# A nanobody against a polyketide cyclase

The surface this binder covers lies where helices, loops and strands meet on a polyketide cyclase from Gammaproteobacteria. It mixes aromatic rings with small and acidic side chains. Every structure and outcome here, and so every claim about binding, is computed rather than measured.

Target: MSHASGSQTRTFTLPAPCARVFPYFTAEGERQWAPGWAPEMLSGDRKRGSAFRTRAPDGRVTTWIVSAYEPATHRVSYARLAEGSNIGLVDVRCEPADAGRSRISVSYTLTALGSEGDAYVRAFLDDAAYTAYIDEWRQQLTAALAREPR

Starting nanobody: QVQLQESGGGLVQAGGSLRLSCAASGHTSIIKVVGWFRQAPGKEREFVGAINLIFGLTSYADSVKDRFTISRDNAKNTVYLEMNNLKPEDTAVYYCAAAKFSTYGEYYEENFDYWGQGTQVTVSS

Computed backbone of the complex, before any changes:
């Protein structure tokens, strides 16, 4: 049986250089801008192979592993399993833009694990929905940067 | 600013049904998640269910799964909680709440910035 799967990528610009924005995309760094993000570190911190767990109020557990961590080129990638729903990859890349700004690229690649996951994956990867979700990232990160200058 | 107003509470016999409404007004475009919580006398407030408005996905506590349904009417800025096969243990004050952010397509109680005043649901045996 074939399950829903696919990939989506969206880019946005942040008003700060890559070295300043990239740390926000580590498990610990996301605490600064993603309300409710509370990773339970199982091992490591940010390097490849580091693992952590997040929990939703409905009991769903997502287990994460850092699949790539390249601070010199401002790239980080994760594999993640949302129990009973989907498995996937999250890739974040920061590149210099003009005037000391950064261009951020965020990619999700998801595969559903069953019929409940089919609905989730199709909804999440809908072009309009994914665009709106990544714009939330831009708004929250912009606010976090304003709170923590330099 | 966002204001939330619940309605539809009342007294119902066990096995019955009730539909609660949560009408949102003000800056409603900033709302990404609407959740329902309940608090019985002497107990902690507990999660009932939520709808993620970005993705249209719903989520429910195990205790109400398959009996409760959350839906929305975007034209009216209203979210509904349809409660079926009600039990005496469903007796509580029901609150709707709204969040401005949905981390990774999920929600967390700590994210709920706006709360309604609550509506009483009483299920008699």
């Amino acid at each position: 049986m074939s399950h829903a799967s696919g990939s989506q990528t969206r880019t946005f610009t942040l008003p700060a250089p890559c070295a300043r924005v990239f740390p926000y995309f580590t498990a610990e760094g996301e605490r600064q801008w993603a309300p409710g993000w509370a990773p339970e570190m199982l091992s490591g911190d940010r390097k490849r192979g580091s693992a952590f767990r997040t929990r939703a109020p409905d009991g769903r557990v997502t287990t994460w592993i850092v699949s790539a961590y390249e601070p010199a080129t401002h790239r980080v990638s994760y594999a993640r399993l949302a129990e009973g729903s989907n498995i996937g990859l999250v890739d974040v890349r920061c590149e210099p833009a003009d005037a000391g700004r950064s261009r951020i690229s965020v990619s999700y690649t998801l595969t559903a694990l069953g019929s409940e996951g089919d609905a989730y994956v199709r909804a999440f990867l809908d072009d309009a929905a994914y665009t709106a979700y990544i714009d939330e990232w831009r708004q929250q990160l912009t606010a976090a940067l304003a709170r923590e200058p330099r | 600013q966002v204001q939330l107003q619940e309605s539809g509470g009342g007294l119902v016999q066990a096995g019955g049904s009730l539909r609660l409404s949560c009408a949102a007004s003000g800056h409603t475009s900033i709302i990404k998640v609407v959740g329902w919580f309940r608090q019985a006398p002497g107990k902690e407030r507990e999660f009932v269910g939520a709808i993620n408005l970005i993705f249209g996905l719903t989520s429910y506590a195990d205790s109400v799964k398959d009996r409760f349904t959350i839906s929305r009417d975007n034209a009216k800025n209203t979210v509904y909680l349809e409660m079926n096969n009600l039990k005496p243990e469903d007796t509580a004050v029901y609150y709707c709440a709204a969040a401005k952010f949905s981390t990774y397509g999920e929600y967390y109680e700590e994210n709920f910035d706006y709360w309604g005043q609550g509506t009483q649901v009483t299920v008699s045996s």

Residues are numbered sequentially along each chain, not by an antibody scheme. Each trial edits the incumbent, the best binder so far, and is compared with it.

## CDR3 and its neighbours

Trial 1. What does S102P+Y107F do in CDR3?

Prediction: It ranks far lower, with no reliable pose. In the incumbent, S102 grazes target Y133 and E136, while Y107 rests on target P57. Both edits remove a hydroxyl, and proline also constrains the backbone, so the loop may lose its shape.

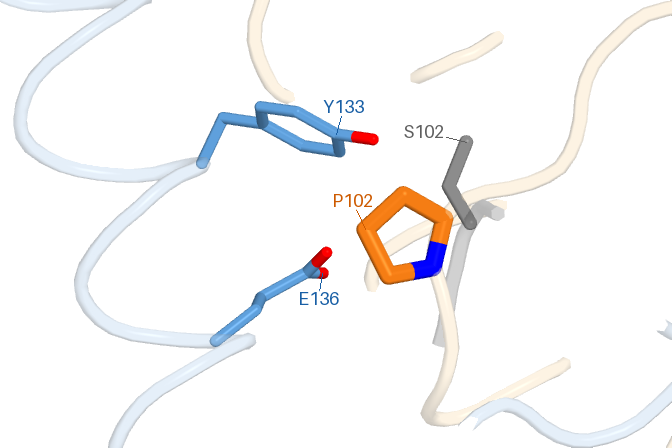
S102P near target Y133 and E136, with the old side chain gray, the new one orange and target residues blue. Only one of the repeated predictions is pictured each time, with dashes for its possible hydrogen bonds; the description keeps to bonds found in a majority of the models.

Trial 2. How does I54M in CDR2 fare with Y108D+N111K in CDR3?

Prediction: The variant ranks far lower and cannot be placed confidently. I54 lies against target A129, A132 and Y133, Y108 against target G36 and P57, and N111 against target P35. New charges beside these largely nonpolar residues may be costly, though no edit is tested alone.

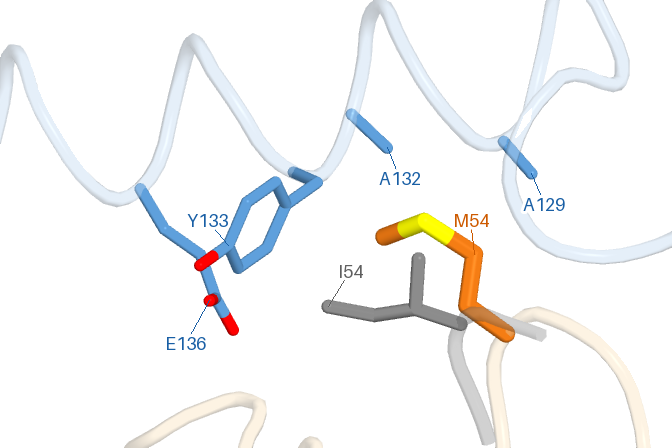
I54M beside target A129, A132, Y133 and E136.

Trial 3. What follows from S102I+Y104S?

Prediction: This pair ranks far lower, leaving the pose uncertain. Binder Y104 hydrogen-bonds to target E30 and packs against target W37 and W137, a span serine is unlikely to cover. Isoleucine meanwhile adds nonpolar bulk near target E136.

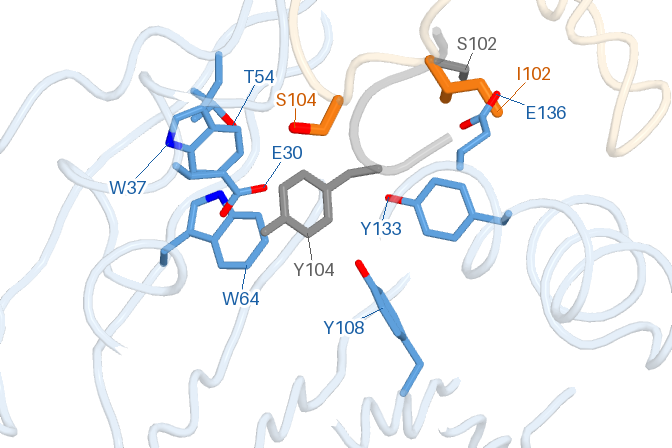
Y104S+S102I among target E30, W37, Y133 and E136.

Trial 4. Where does S102A+Y108F rank?

Prediction: Far lower, without a dependable pose. Each edit removes only a hydroxyl, from S102 near target E136 and from Y108 beside target G36 and P57. The starting contacts do not explain so large a drop.

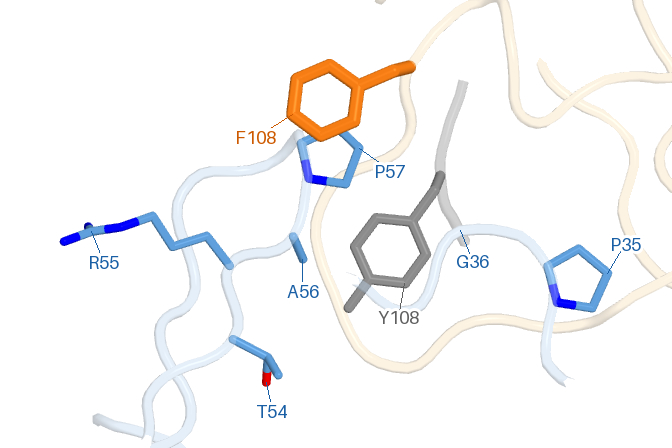
Y108F beside target G36, R55, A56 and P57.

## CDR2 and the helical face

Trial 5. What is the effect of I54Y+N111Y?

Prediction: The design ranks far lower, and its placement is unclear. Tyrosine is bulkier than either residue it replaces, so it may crowd target A129, A132 and Y133 at one site or target P35 at the other.

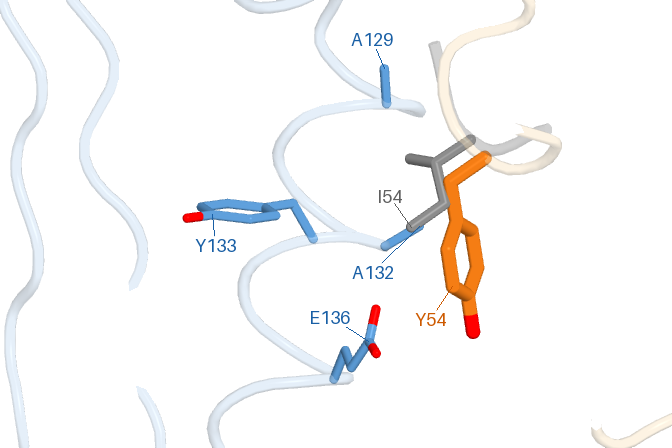
I54Y near target A129, A132 and Y133.

Trial 6. How does I54Y+F55Y+F101V compare?

Prediction: It ranks far lower, again with no trustworthy pose. Binder F55 sits against target A123, F124, A129 and Y133, a hydrophobic patch that may not welcome a hydroxyl. Valine also has less reach than F101, which covers target P35, E136 and Q140. I54Y recurs from trial 5, clouding the attribution.

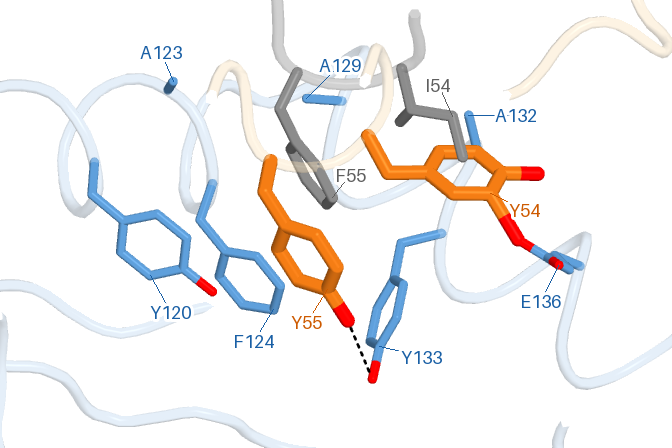
F55Y+I54Y against target A123, F124, A129 and Y133.

Trial 7. What about F55L+F101L+Y107W?

Prediction: These edits rank far lower and yield no convincing pose. The leucines stay hydrophobic but give up flat rings facing the target's helices, while tryptophan enlarges the group beside target P57. Shape may therefore matter as well as hydrophobicity.

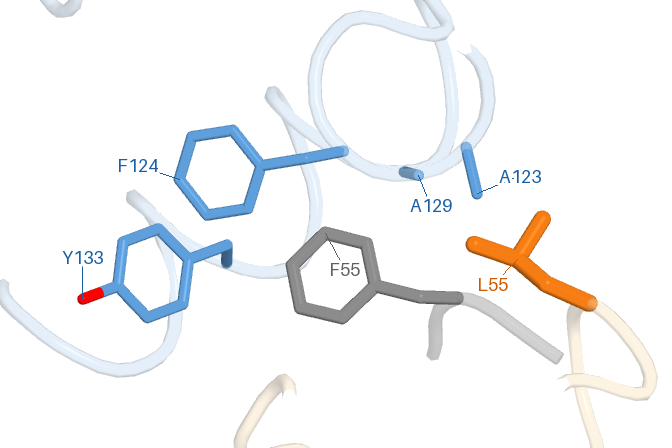
F55L beside target A123, F124, A129 and Y133.

Trial 8. What does L57N+Y107E bring?

Prediction: The result ranks far lower, its pose unresolved. Binder L57 leans on target Y120 and A123, and Y107 on target P57. An amide and a carboxylate probably suit these nonpolar partners poorly.

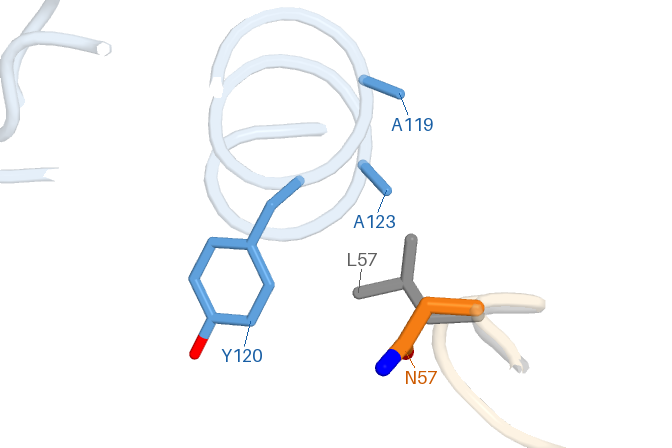
L57N near target A119, Y120 and A123.

## The middle of CDR3

Trial 9. How does S102T+Y104G perform?

Prediction: It ranks far lower, and no clear pose emerges. Threonine keeps the hydroxyl near target E136 but adds a branch. Glycine removes the ring that meets target W37 and W137 and probably loosens the loop.

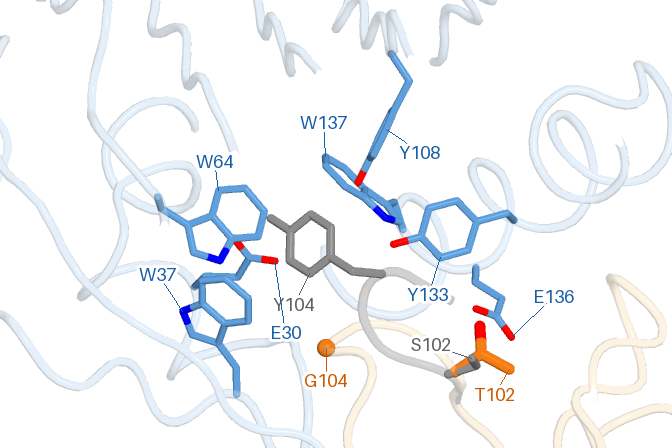
Y104G+S102T among target E30, W37, E136 and W137.

Trial 10. What happens with G105Y+Y108M?

Prediction: The variant ranks about level with the starting design, which remains the incumbent. Y105 reaches target W37, where glycine has no stable contact, but M108 loses the packing on target G36 and P57. Gain and loss may cancel.

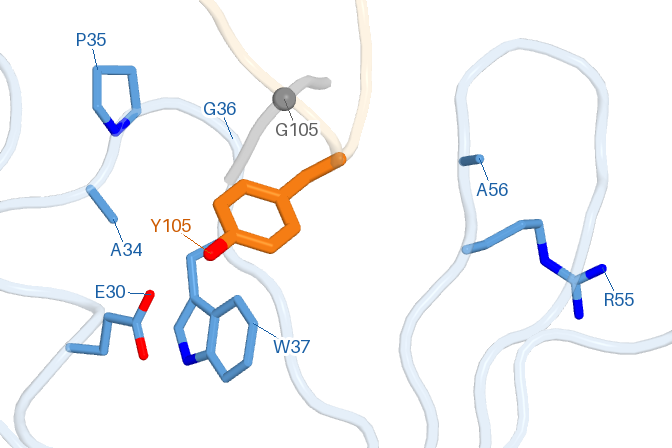
G105Y near target G36 and W37.

Trial 11. And with G105I+Y108D?

Prediction: This one ranks lower and lacks a reliable pose. Branched isoleucine restricts a backbone that glycine leaves flexible, and aspartate puts a charge where a ring covers target G36 and P57. Either could contribute.

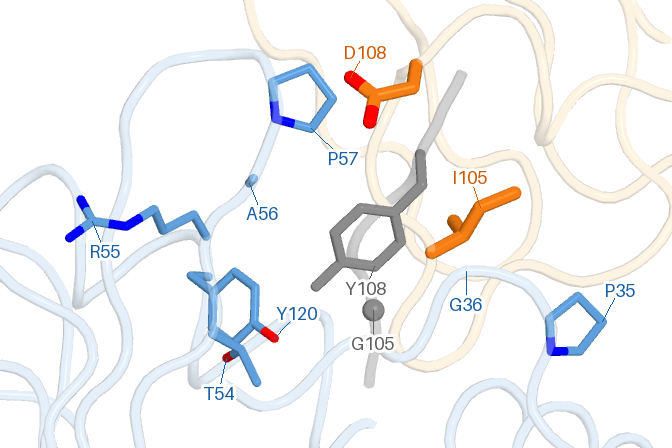
Y108D+G105I near target G36, A56 and P57.

Trial 12. What does F101W+E106Y do?

Prediction: It ranks higher and becomes the incumbent. W101 keeps target E136 and Q140, exchanging target P35 for Q139. Whereas E106 only brushes target A56, Y106 packs against target G36, W37, T54, R55 and A56 and hydrogen-bonds to T54.

A ring with a polar tip plausibly suits this junction of loop and strand, offering both a broad face and a hydrogen bond. The two edits nevertheless share the credit.

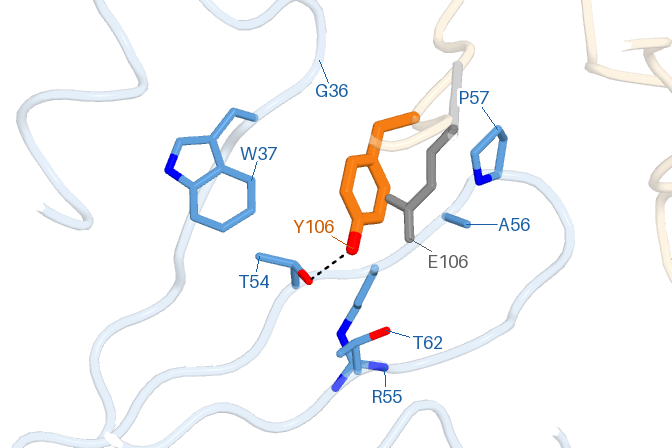
E106Y among target G36, W37, T54, R55 and A56.

## Binder position 104 and its surroundings

Trial 13. How does I30S in CDR1 fare alongside Y104H?

Prediction: The pair ranks higher, and both edits are carried forward. In the design from trial 12, Y104 lies against target A34 and W137. Histidine keeps W137 and adds a hydrogen bond to target Y133, so a smaller polar ring appears to fit. Position 30 has no lasting target contact before or after, and its contribution is unknown.

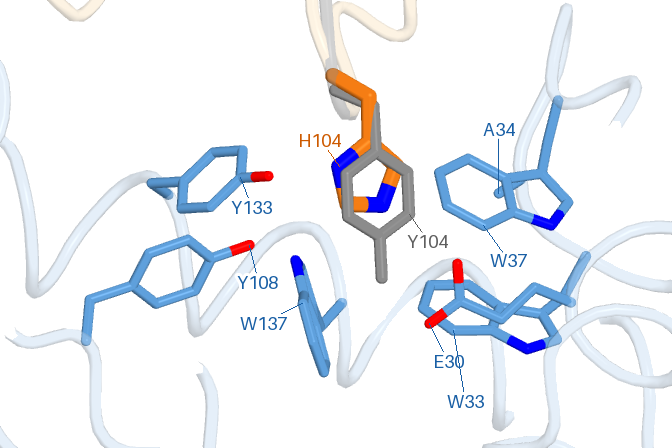
Y104H among target A34, Y133 and W137.

Trial 14. Where does S29D+H104Y stand?

Prediction: It ranks lower, so the incumbent keeps H104. Tyrosine packs against target A34, P35, Y133 and W137 but lacks the hydrogen bond to Y133, and binder Y108 loses touch with target A56. Those losses may matter, as may the new charge at CDR1 position 29, although neither residue there engages the target steadily.

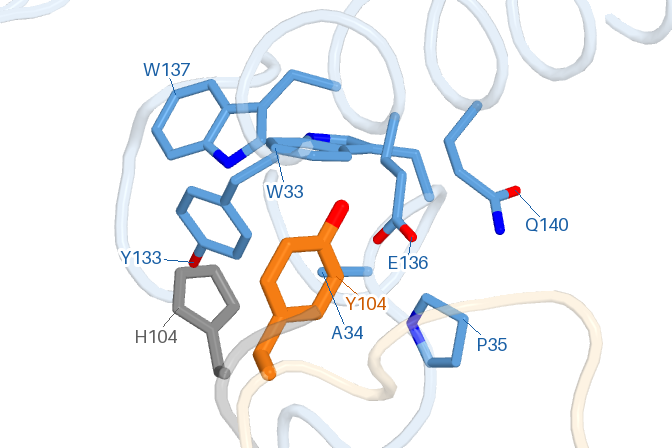
H104Y among target A34, P35, Y133 and W137.

Trial 15. What comes of L53F+T103L+H104Y?

Prediction: This combination ranks higher and is the new incumbent. Y104 now packs on target A34 and Y133, giving up histidine's hydrogen bond and its contact with target W137. Elsewhere, binder S59 gains a hydrogen bond to target D58. F53 in CDR2, like the leucine before it, makes no persistent target contact. L103 just skims target P35, where threonine skims both P35 and E136.

H104Y appears in both a lower-ranked and a higher-ranked variant, so its companions seem to decide the result. F53 and L103 may help by shaping the loops, which the contacts cannot confirm.

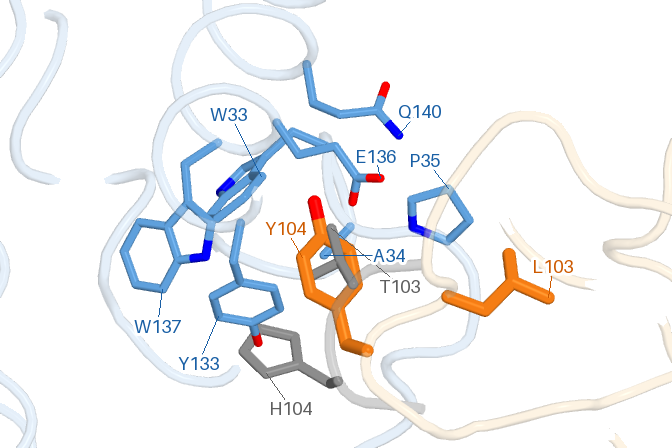
H104Y+T103L near target A34, P35, Y133 and E136.

Trial 16. What is the result of S102K+Y104V?

Prediction: The variant ranks far lower, with no credible pose. In the incumbent, S102 hydrogen-bonds to target E136 through both backbone and side chain. Lysine complements that charge but may be too long for the geometry, and valine removes the ring against target A34 and Y133.

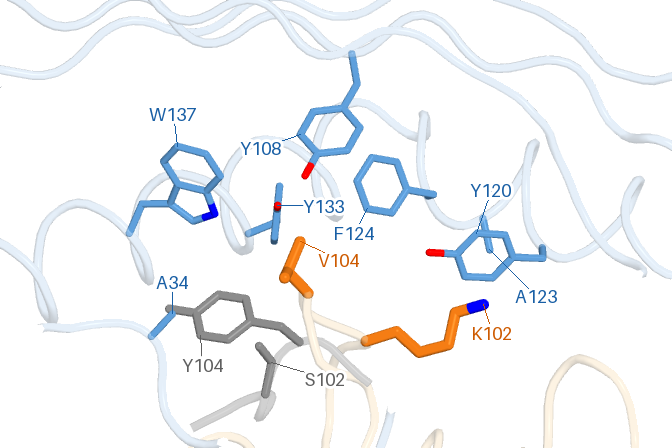
Y104V+S102K near target A34, Y133 and W137.

## CDR3 beside the target's strand and loops

Trial 17. How does Y106Q+Y107F compare?

Prediction: It ranks lower and is not kept. Q106 retains only target G36, losing the wider packing and the hydrogen bond to target T54, while F107 grazes target P57 just as tyrosine does. Binder Y108 also loses target A56, although binder I54 and Y104 pick up target A132 and W137, respectively. The contacts suggest position 106 as the main cost, consistent with trial 12.

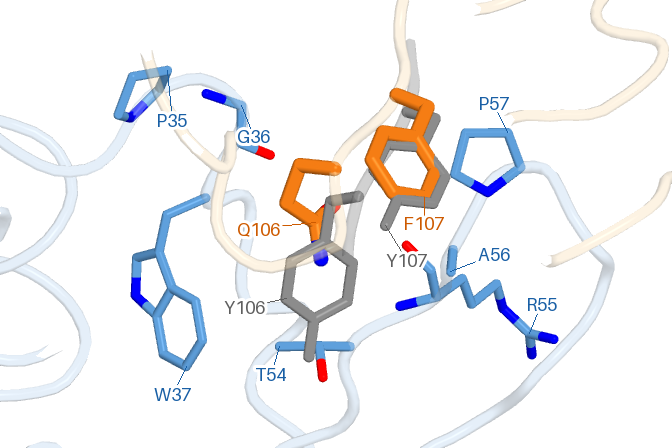
Y106Q+Y107F near target G36, W37, T54 and P57.

Trial 18. What does L103S+Y108I do?

Prediction: The design ranks lower, leaving the incumbent in place. Y108 hydrogen-bonds to the backbone of target R55 and packs on target A56 and P57, whereas isoleucine meets only target G36. S103 lightly touches target E136 as well as P35. Binder I54 gains target A132, Y104 gains target W137, and N111 bonds to the backbone of target P35, but these apparently do not compensate.

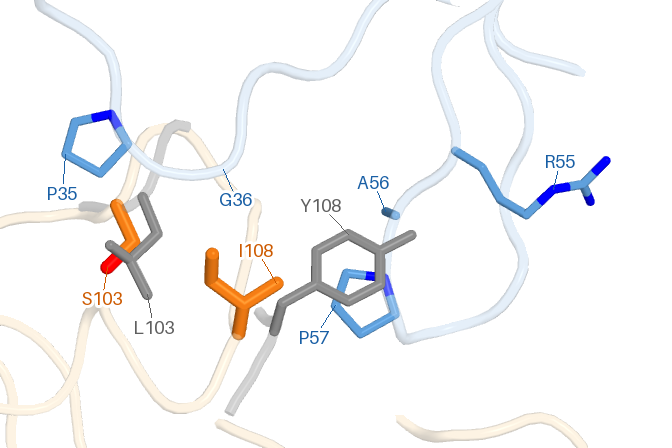
Y108I+L103S near target P35, G36, R55, A56 and P57.

## The whole interface

The best design comes from trial 15 and carries I30S+L53F+F101W+T103L+E106Y, with position 104 back at tyrosine. It ranks far higher than the start, and its interface is predicted with confidence.

Final nanobody: QVQLQESGGGLVQAGGSLRLSCAASGHTSSIKVVGWFRQAPGKEREFVGAINFIFGLTSYADSVKDRFTISRDNAKNTVYLEMNNLKPEDTAVYYCAAAKWSLYGYYYEENFDYWGQGTQVTVSS

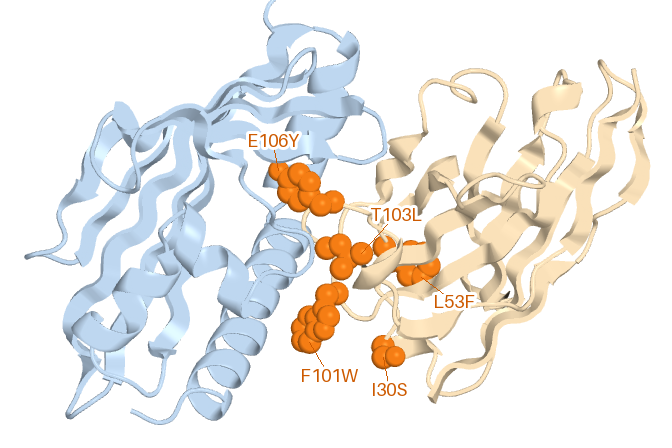
The final complex, with the target pale blue, the binder pale orange and side chains that differ from the start as orange spheres.

Because every trial combines edits, preferences at single positions are inferences. On the helical patch of target Y120, A123, F124, A129 and Y133, the predictions favor keeping hydrophobic I54, F55 and L57. Nearby, binder S59 hydrogen-bonds to target D58, framework F47 packs on target P57 and D58, and framework K65 forms a salt bridge with target E116. Neither these three nor their replacements are tested by an edit.

In CDR3, the predictions favor a large ring at 101 against target E136, Q139 and Q140, serine at 102 to bond with target E136, and tyrosine or histidine at 104 beside target Y133. They also favor tyrosines at 106 and 108, whose rings cover the target's loop and strand surface while bonding to T54 and the R55 backbone, with binder N111 resting on target P35.

The changes to avoid, judging by the lower-ranked combinations, are replacing S102, removing the ring at 104 or 106, putting a charge at 107, 108 or 111, and disturbing the hydrophobic side chains at 54, 55 and 57.